# A helical minibinder against an SKP1-like protein

A tryptophan near the C-terminus of the target, an SKP1-like protein from flowering plants (Mesangiospermae), offers a binder the broad face of its indole ring. The site extends from there across several helices and loops, and the starting design, a 63-residue minibinder, meets it with two helices of its own.

Target sequence: MAESDTKKMILLRSSDGKEFEVEEAVAKESRTILHMIEDDCADNGIPLPNVDAKILTKVIEYCKKHAAAADPSAADSNSTAAADLKEFDADFVKVDQAVLFDLILAANYLDIKGLLDLTCQTVADMIKGKTVEEIRTKFNIKNDFTPEEEAEIRKENQWAFE

Starting design: SRRLRREVRAHAYKIFRKLFRKLDEIVEEQGGSEELKEVVYELLIHLARMLTRAMYRTLRAAQ

A model of the two together, with the target as the first chain:
């Protein structure tokens, strides 16, 4: 009775100091956090210096939904669980562009592969069905670089081109 | 001013490889025009700059 009534909780601390207490199963959706738990580095809370409270709130919302869908003890009661998760993901990324990019960064820092894939796919889908001019307008891209400016940008971002 | 720049670039690289692959798939689905490929490259450059600046901002705020 007592053992089955106790759920292990993990304390997370955002970059701006806000604390979040989450079930261990939820925290383990992040491989970065999973490794810290496995290394016994969670006893006094896990600082997440790269994710502020605003974004961490949304990340935890994602992880809660996905951890619940992965729970085999709930599978027999969730015959529509896959459709619910798909609808959740679609709604989850209905955010402005700035929040979407912050979610990409957080998913990468926390090594949450599903979230990274979802958010990157959302960025890619923004160009779907658009003309070149519509894409430039949407992302405020100006094709006005001189050859010298383009060479400098390319040098600074060599990793993106090769 | 340390080796932070190298770490930021490694994180950015992981993100942008995934973005590039997904964007390339959509370009091919829409016929693969050279003009569309060029604007996708321009988009990747702007995303790289934005995400790198955000990573530096985030890492400085964490000190």
């Amino acid at each position: 009775m007592a053992e089955s009534d106790t759920k292990k909780m993990i304390l997370l601390r955002s970059s701006d100091g806000k604390e979040f207490e989450v079930e261990e199963a939820v925290a383990k959706e992040s491989r970065t956090i999973l490794h810290m738990i496995e290394d016994d580095c969670a006893d006094n809370g896990i600082p997440l210096p790269n994710v502020d409270a605003k974004i961490l709130t949304k990340v935890i919302e994602y992880c809660k939904k996905h951890a619940a869908a992965a729970d085999p003890s709930a599978a027999d009661s969730n015959s529509t669980a896959a459709a619910d998760l798909k609808e959740f993901d679609a709604d989850f990324v209905k955010v402005d562009q700035a929040v979407l990019f912050d979610l990409i960064l957080a998913a990468n820092y926390l090594d949450i592969k599903g979230l990274l894939d979802l958010t990157c796919q959302t960025v890619a889908d923004m160009i779907k069905g658009k003309t070149v001019e519509e894409i430039r307008t949407k992302f405020n891209i100006k094709n006005d670089f001189t050859p010298e400016e383009e060479a400098e940008i390319r040098k600074e971002n060599q990793w993106a081109f090769e | 001013s340390r080796r932070l720049r190298r770490e930021v670039r490694a994180h950015a690289y992981k993100i942008f490889r995934k973005l590039f692959r997904k964007l390339d798939e959509i370009v091919e689905e829409q016929g693969g025009s050279e003009e569309l490929k060029e604007v996708v490259y321009e988009l990747l450059i702007h995303l790289a700059r934005m995400l790198t600046r955000a990573m530096y901002r985030t890492l400085r705020a964490a000190q």

Nothing here rests on measurement: every structure and every effect on binding is a computed prediction. Each round compares a variant with the parent sequence, meaning the best design up to that point.

## Round 1: L47R

Leu47, on the binder's second helix, rests against the target's Phe101. Once it becomes arginine, binding is expected to decrease relative to the parent sequence, which is retained. The variant cannot be placed reliably on the target. A plausible reason is that the charged guanidinium group must shed water to occupy a spot that suits a hydrocarbon.

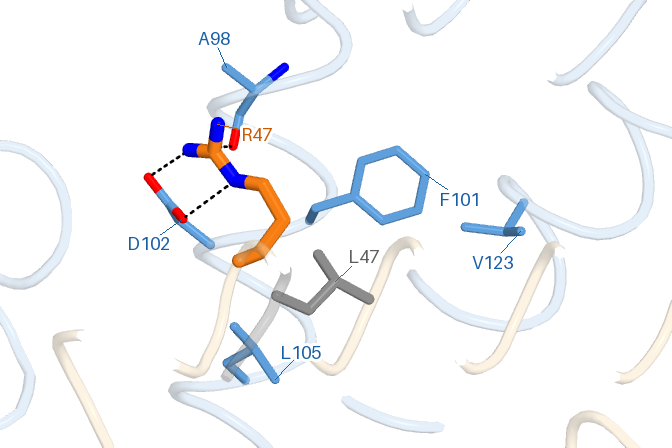
L47R, with the old side chain in gray, the new one in orange and target residues, including Phe101, Leu105 and Val123, in blue. Dashes in these pictures mark polar contacts in a single prediction; the text follows the consensus of the predictions, so the two can differ.

## Round 2: L23E

Leu23, on the first helix, lies against the target's Ala124 and Ile127. With L23E, the binder may well bind far less avidly, so leucine stays. No dependable bound arrangement emerges. Neither target side chain can pair with a carboxylate, which suggests a heavy cost for burying the charge.

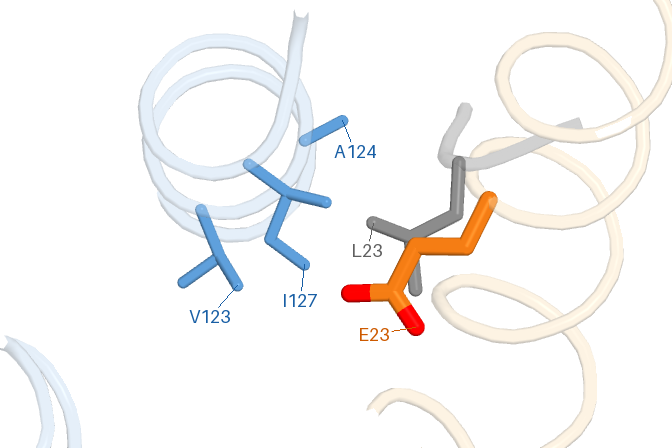
L23E beside the target's Val123, Ala124 and Ile127.

## Round 3: L19Y

One turn earlier, the binder's Leu19 meets Cys120 and Val123 of the target. L19Y is likely a large setback and is not kept. The modelled complex is too uncertain to assign contacts, but the rigid phenol ring probably needs more room than this stretch of target helix allows.

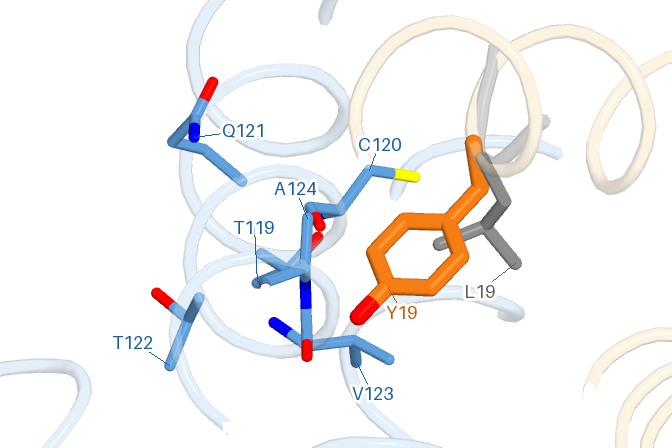
The L19Y variant laid onto the earlier design's pose, with target residues Thr119 through Ala124.

## Round 4: V39Y

Val39 of the second helix nestles among the target's Val132, Ile135 and Arg136. Between V39Y and the parent sequence, the predicted advantage goes to the parent. The variant finds no convincing placement, perhaps because a niche that fits valine cannot take an aromatic ring.

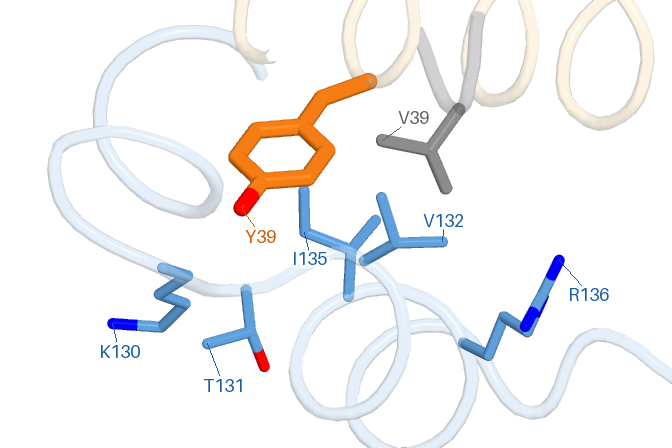
V39Y near the target's Val132, Ile135 and Arg136.

## Round 5: L51Y

Leu51, also on the second helix, contacts the target's Phe101 and Leu105. Once tyrosine takes its place, binding is expected to decrease, and the parent sequence stands. How this variant would sit is unclear. Added bulk and a hydroxyl group may both be unwelcome on so nonpolar a patch.

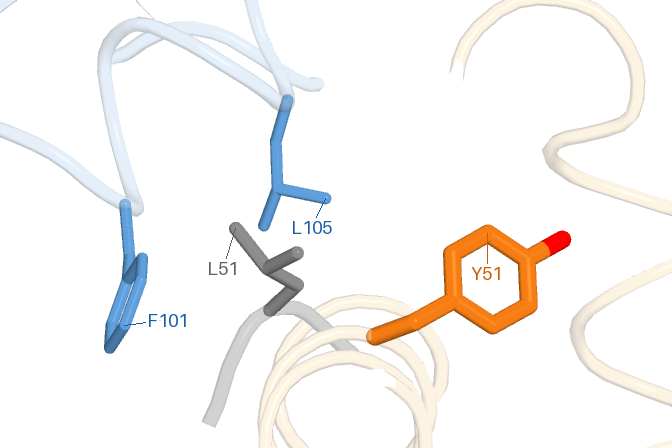
L51Y with Phe101 and Leu105 of the target.

## Round 6: H46F

His46 of the second helix leans on Ile141 in a target loop. With H46F, the binder may well bind much as before, and histidine is retained. The new ring only grazes the target's Phe145, while the binder's Thr58 gains a hydrogen bond to the target's Tyr109. Greater hydrophobicity seems to bring little without close packing.

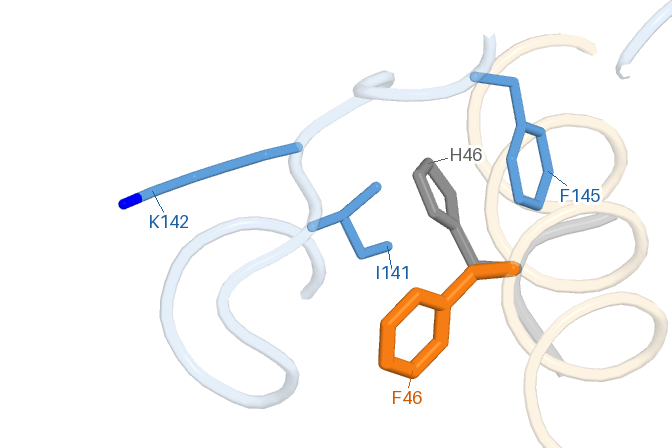
H46F alongside the target's Ile141, Lys142 and Phe145.

## Round 7: F16I

Phe16, on the first helix, presses against the target's Trp159. F16I is likely an improvement, and the variant becomes the parent sequence. Ile16 holds no lasting contact with the target, so the contacts do not explain the gain.

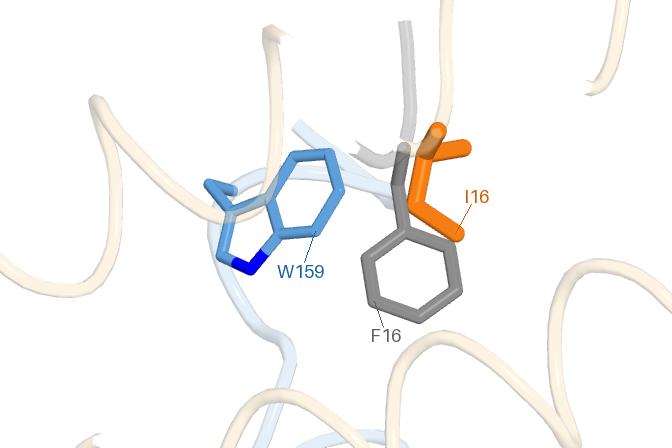
F16I and the target's Trp159.

## Round 8: H11Q

His11 of the first helix forms a hydrogen bond with the target's Asn108. H11Q against the parent sequence is a predicted tie, and the substitution is not adopted. Glutamine keeps that bond, although a salt bridge from the binder's Lys14 to the target's Asp111 disappears. An amide can apparently stand in for imidazole here.

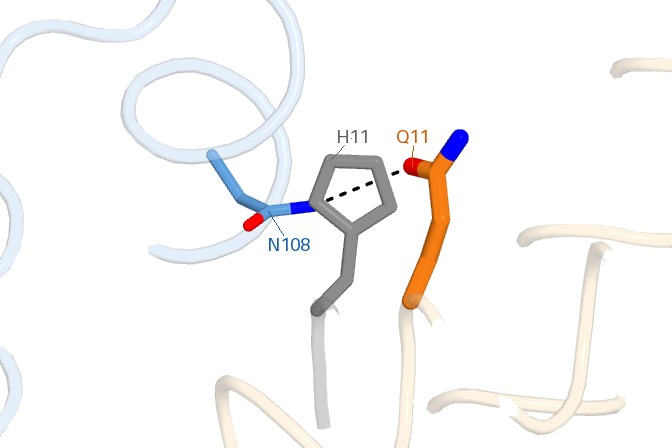
H11Q next to the target's Asn108.

## Round 9: L23Y

This substitution puts tyrosine where the binder's Leu23 meets the target's Ala124 and Ile127. Binding is expected to decrease sharply relative to the parent sequence, which stays in place. No trustworthy complex results. Tyrosine is uncharged, so crowding against the target helix is the likelier difficulty.

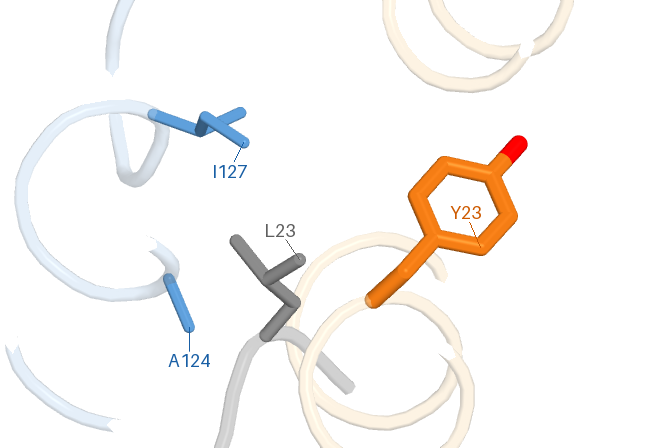
L23Y with the target's Ala124 and Ile127.

## Round 10: Q30N

Gln30, at the end of the first helix, lies along the target's Lys128 and hydrogen-bonds to the backbone of Gly129. With Q30N, the binder may well bind far less avidly, so glutamine remains. Asn30 makes no persistent target contact. It carries the same amide on a chain one methylene shorter, and presumably cannot reach the loop.

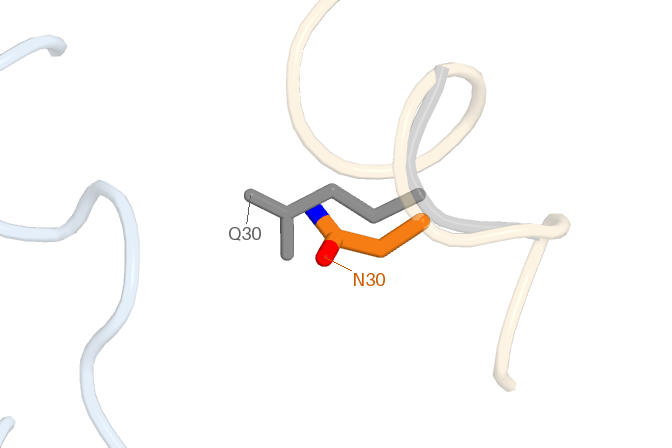
Q30N, with the old binder laid onto the new pose and no target residue close enough to be drawn.

## Round 11: A54K

Ala54, on the second helix, only brushes the target's Leu105. A54K is likely a large improvement and joins F16I in the parent sequence. Lys54 forms a salt bridge with the target's Asp102 and lies across Leu105. Elsewhere, the binder's Leu51 gains packing against Phe101, and its Lys18 loses packing against Asp117. Lysine seems well matched to this border, its methylenes covering a nonpolar residue while its charged tip reaches an acid.

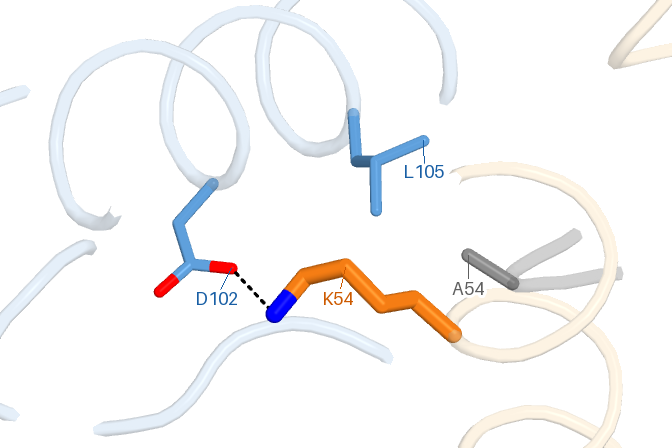
A54K beside the target's Asp102 and Leu105.

## Round 12: I16F/L44K/I45L

Three substitutions come together. On the first helix, Ile16 scarcely reaches the target's Asn157; on the second, Leu44 contacts the target's Phe161, and Ile45 its Phe145 and Ile153. Against the parent sequence, the predicted advantage goes to the variant, and all three are carried forward.

The restored Phe16 rests on Asn157 and Trp159, Lys44 keeps the contact with Phe161, and Leu45 spreads over Phe145, Glu150, Ile153 and Phe161. The binder also gains a salt bridge from Arg5 to the target's Glu156 and a hydrogen bond from Tyr41 to its Glu150, while packing on the target's Asp117 passes from Lys22 to Lys18. Fuller engagement of the target's C-terminal region may explain the result, but no single substitution can be credited.

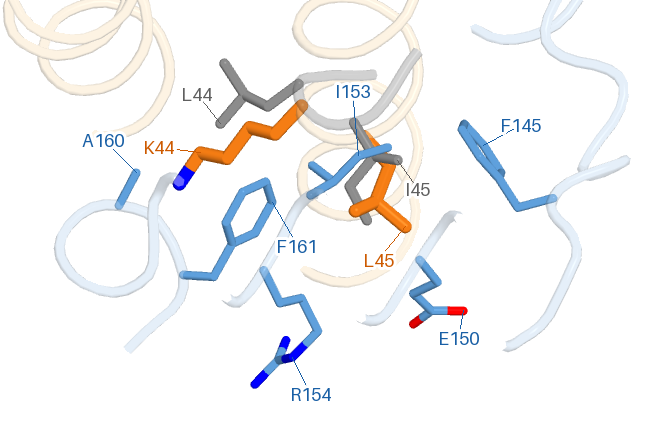
L44K/I45L among target residues including Phe145, Glu150, Ile153 and Phe161.

## Round 13: R9N

Arg9 of the first helix now forms a salt bridge with the target's Glu156. Once it becomes asparagine, binding is expected to stay level with the parent sequence, which is kept. Asn9 hydrogen-bonds to the same glutamate, suggesting that a neutral polar partner is enough.

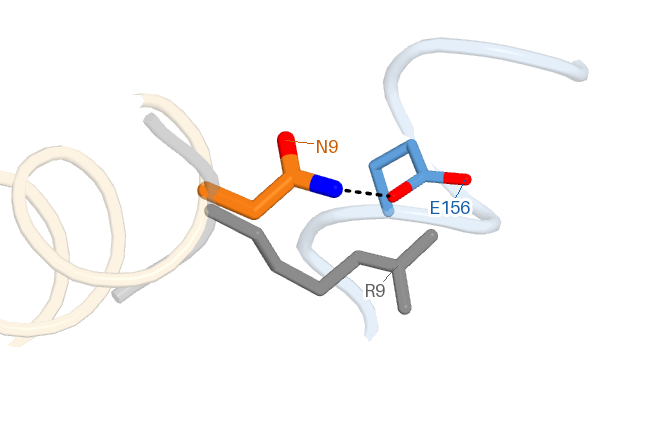
R9N with the target's Glu156.

## Round 14: L51Y

This substitution recurs in the current parent sequence, where Leu51 sits against the target's Phe101 and Leu105. With L51Y, the binder may well bind far less avidly, and leucine stays. Tyr51 loses Phe101 and only skims Leu105. Together with round 5, this suggests that the ring cannot settle into the space leucine fills.

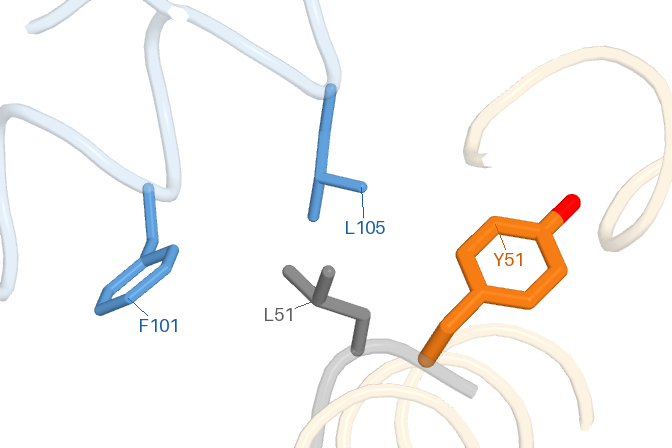
L51Y near the target's Phe101 and Leu105.

## Round 15: I26L

Ile26, on the first helix, covers the target's Ala124, Ile127 and Lys128. I26L is likely a wash and is not taken up. Leucine reaches the same residues, although the binder's Leu23 loses its contact with Ile127. Where the side chain branches appears to matter little here.

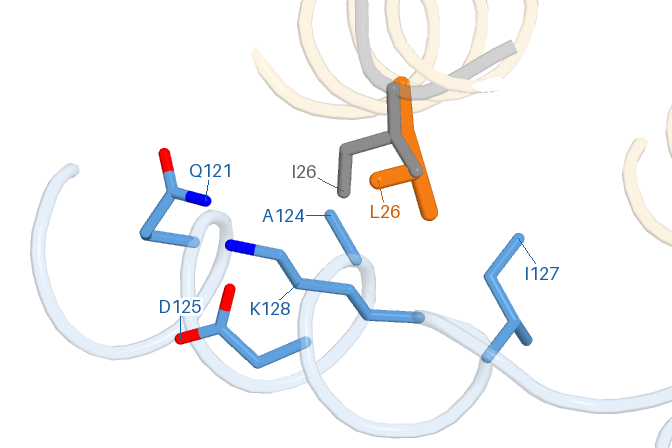
I26L with target residues including Ala124, Ile127 and Lys128.

## Round 16: I15Y

Ile15 of the first helix fits against the target's Ile104 and Asn108. Between I15Y and the parent sequence, the parent keeps a large predicted advantage. Tyr15 retains both neighbors and adds the target's Leu105 and Leu116, while the binder's Glu35 and Ala48 pick up Val132 and Phe161, respectively. These added contacts do not explain the loss; strain or a poorly satisfied hydroxyl group might.

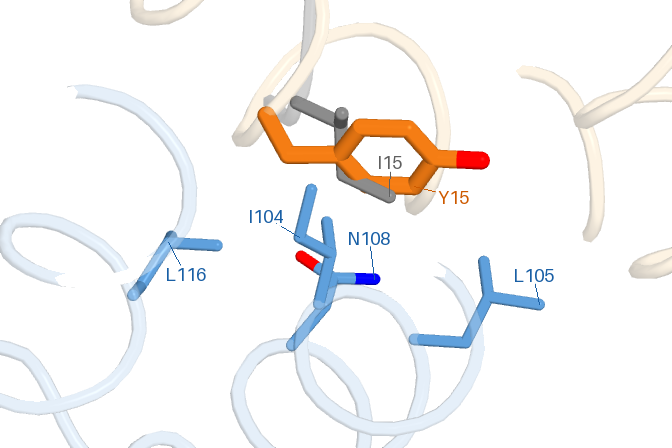
I15Y among the target's Ile104, Leu105, Asn108 and Leu116.

## Round 17: L23S

Serine replaces the binder's Leu23 opposite the target's Ala124 and Ile127. Binding is expected to stay level with the parent sequence, so leucine is retained. Ser23 makes only glancing contact with both, but the binder's Ile26 and Leu43 gain contacts with the target's Asp125 and Ile127, respectively. Neighbors may be able to compensate for a small residue here, though not for glutamate's charge or tyrosine's bulk.

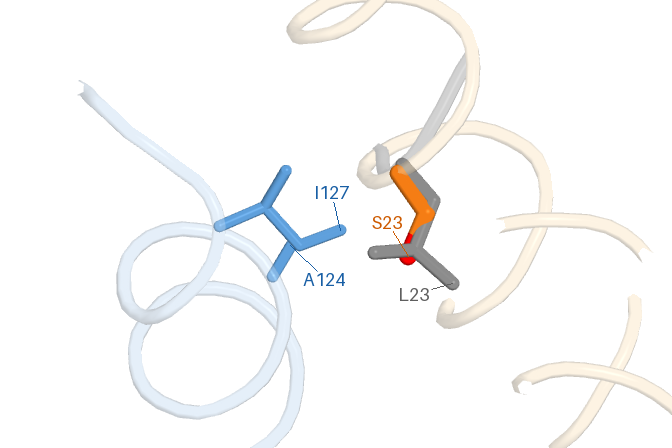
L23S opposite the target's Ala124 and Ile127.

## Round 18: K14H/K44L/T58L

Lys14 of the first helix hydrogen-bonds to the target's Asn108. On the second, Lys44 contacts the target's Phe161, and Thr58 its Asn50 and Tyr109. With all three substitutions, the binder may well bind far less avidly, and none is kept.

His14 hardly reaches Asn108, Leu44 still meets Phe161, and Leu58 leaves Tyr109, merely brushing Asn50 and Leu105. The binder's Phe16 also loses the target's Asn157. Looser contact around Asn108 and Tyr109 is a possible cause, but the individual effects cannot be separated.

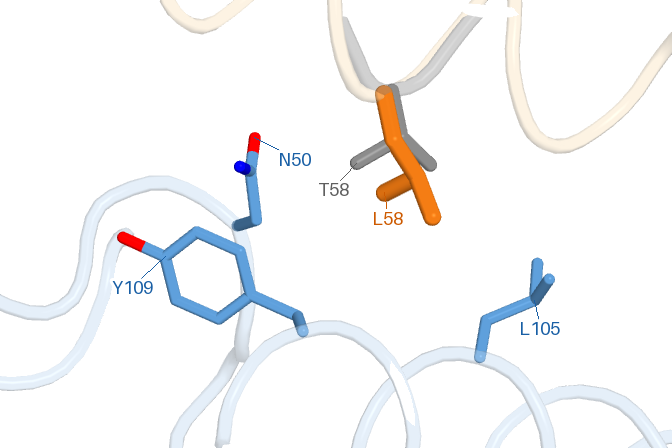
T58L with the target's Asn50, Leu105 and Tyr109.

## Round 19: K14N

Here the binder's Lys14, hydrogen-bonded to the target's Asn108, changes alone. K14N is likely a wash, leaving the parent sequence unchanged. Asn14 preserves the bond, while the binder's Lys18 loses packing against the target's Asp117. The positive charge at position 14 thus seems dispensable.

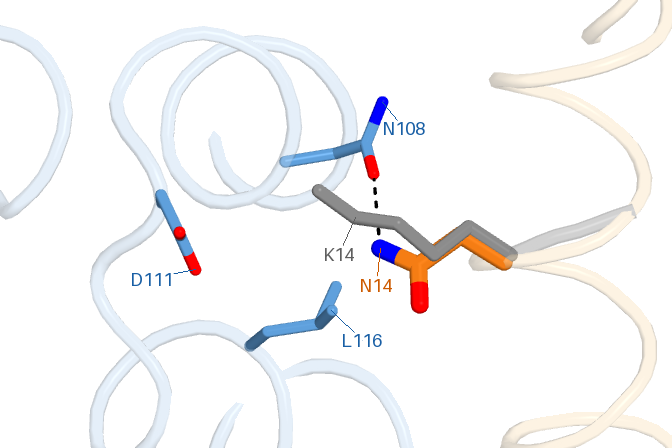
K14N near the target's Asn108, Asp111 and Leu116.

## The resulting design

The best design overall is the variant from round 12: SRRLRREVRAHAYKIFRKLFRKLDEIVEEQGGSEELKEVVYELKLHLARMLTRKMYRTLRAAQ

It differs from the start by L44K/I45L/A54K, position 16 having returned to phenylalanine, and is predicted to bind far better, with a confidently modelled interface.

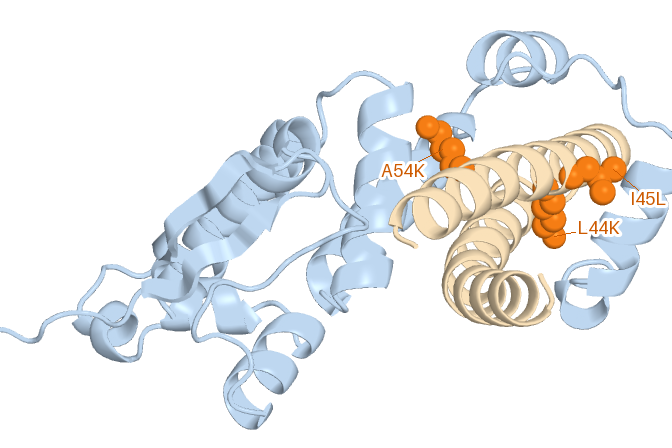
The whole final complex, with the target in pale blue, the binder in pale orange and the side chains that differ from the start as orange spheres.

## What the target asks of a binder

The predictions favor a core of aliphatic side chains. On the binder's first helix, Ile15, Leu19, Leu23 and Ile26 follow the target from Ile104 to Ile127. On the second, Val39 sits by the target's Val132 and Ile135, while Leu47 and Leu51 cover its Phe101 and Leu105 patch. There is some latitude, since position 26 accepts leucine and position 23 serine.

Around this core, the predictions favor polar side chains with enough reach: glutamine at binder position 30 for the target's Gly129 backbone, and lysine at 54 for its Asp102 and Leu105, the largest gain from one substitution. Binder positions 9, 11 and 14 tolerate neutral amides that keep a hydrogen bond. The target's C-terminal region, including Trp159 and Phe161, is met by the binder's Tyr13, Phe16, Phe20, Tyr41, Lys44 and Leu45, although position 16 does not appear to need an aromatic ring.

The predictions disfavor glutamate at binder position 23, arginine at 47, a shorter amide at 30 and the combination K14H/K44L/T58L. Most consistently, they disfavor tyrosine in place of the aliphatic residues at 15, 19, 23, 39 and 51, even where the larger side chain touches more of the target.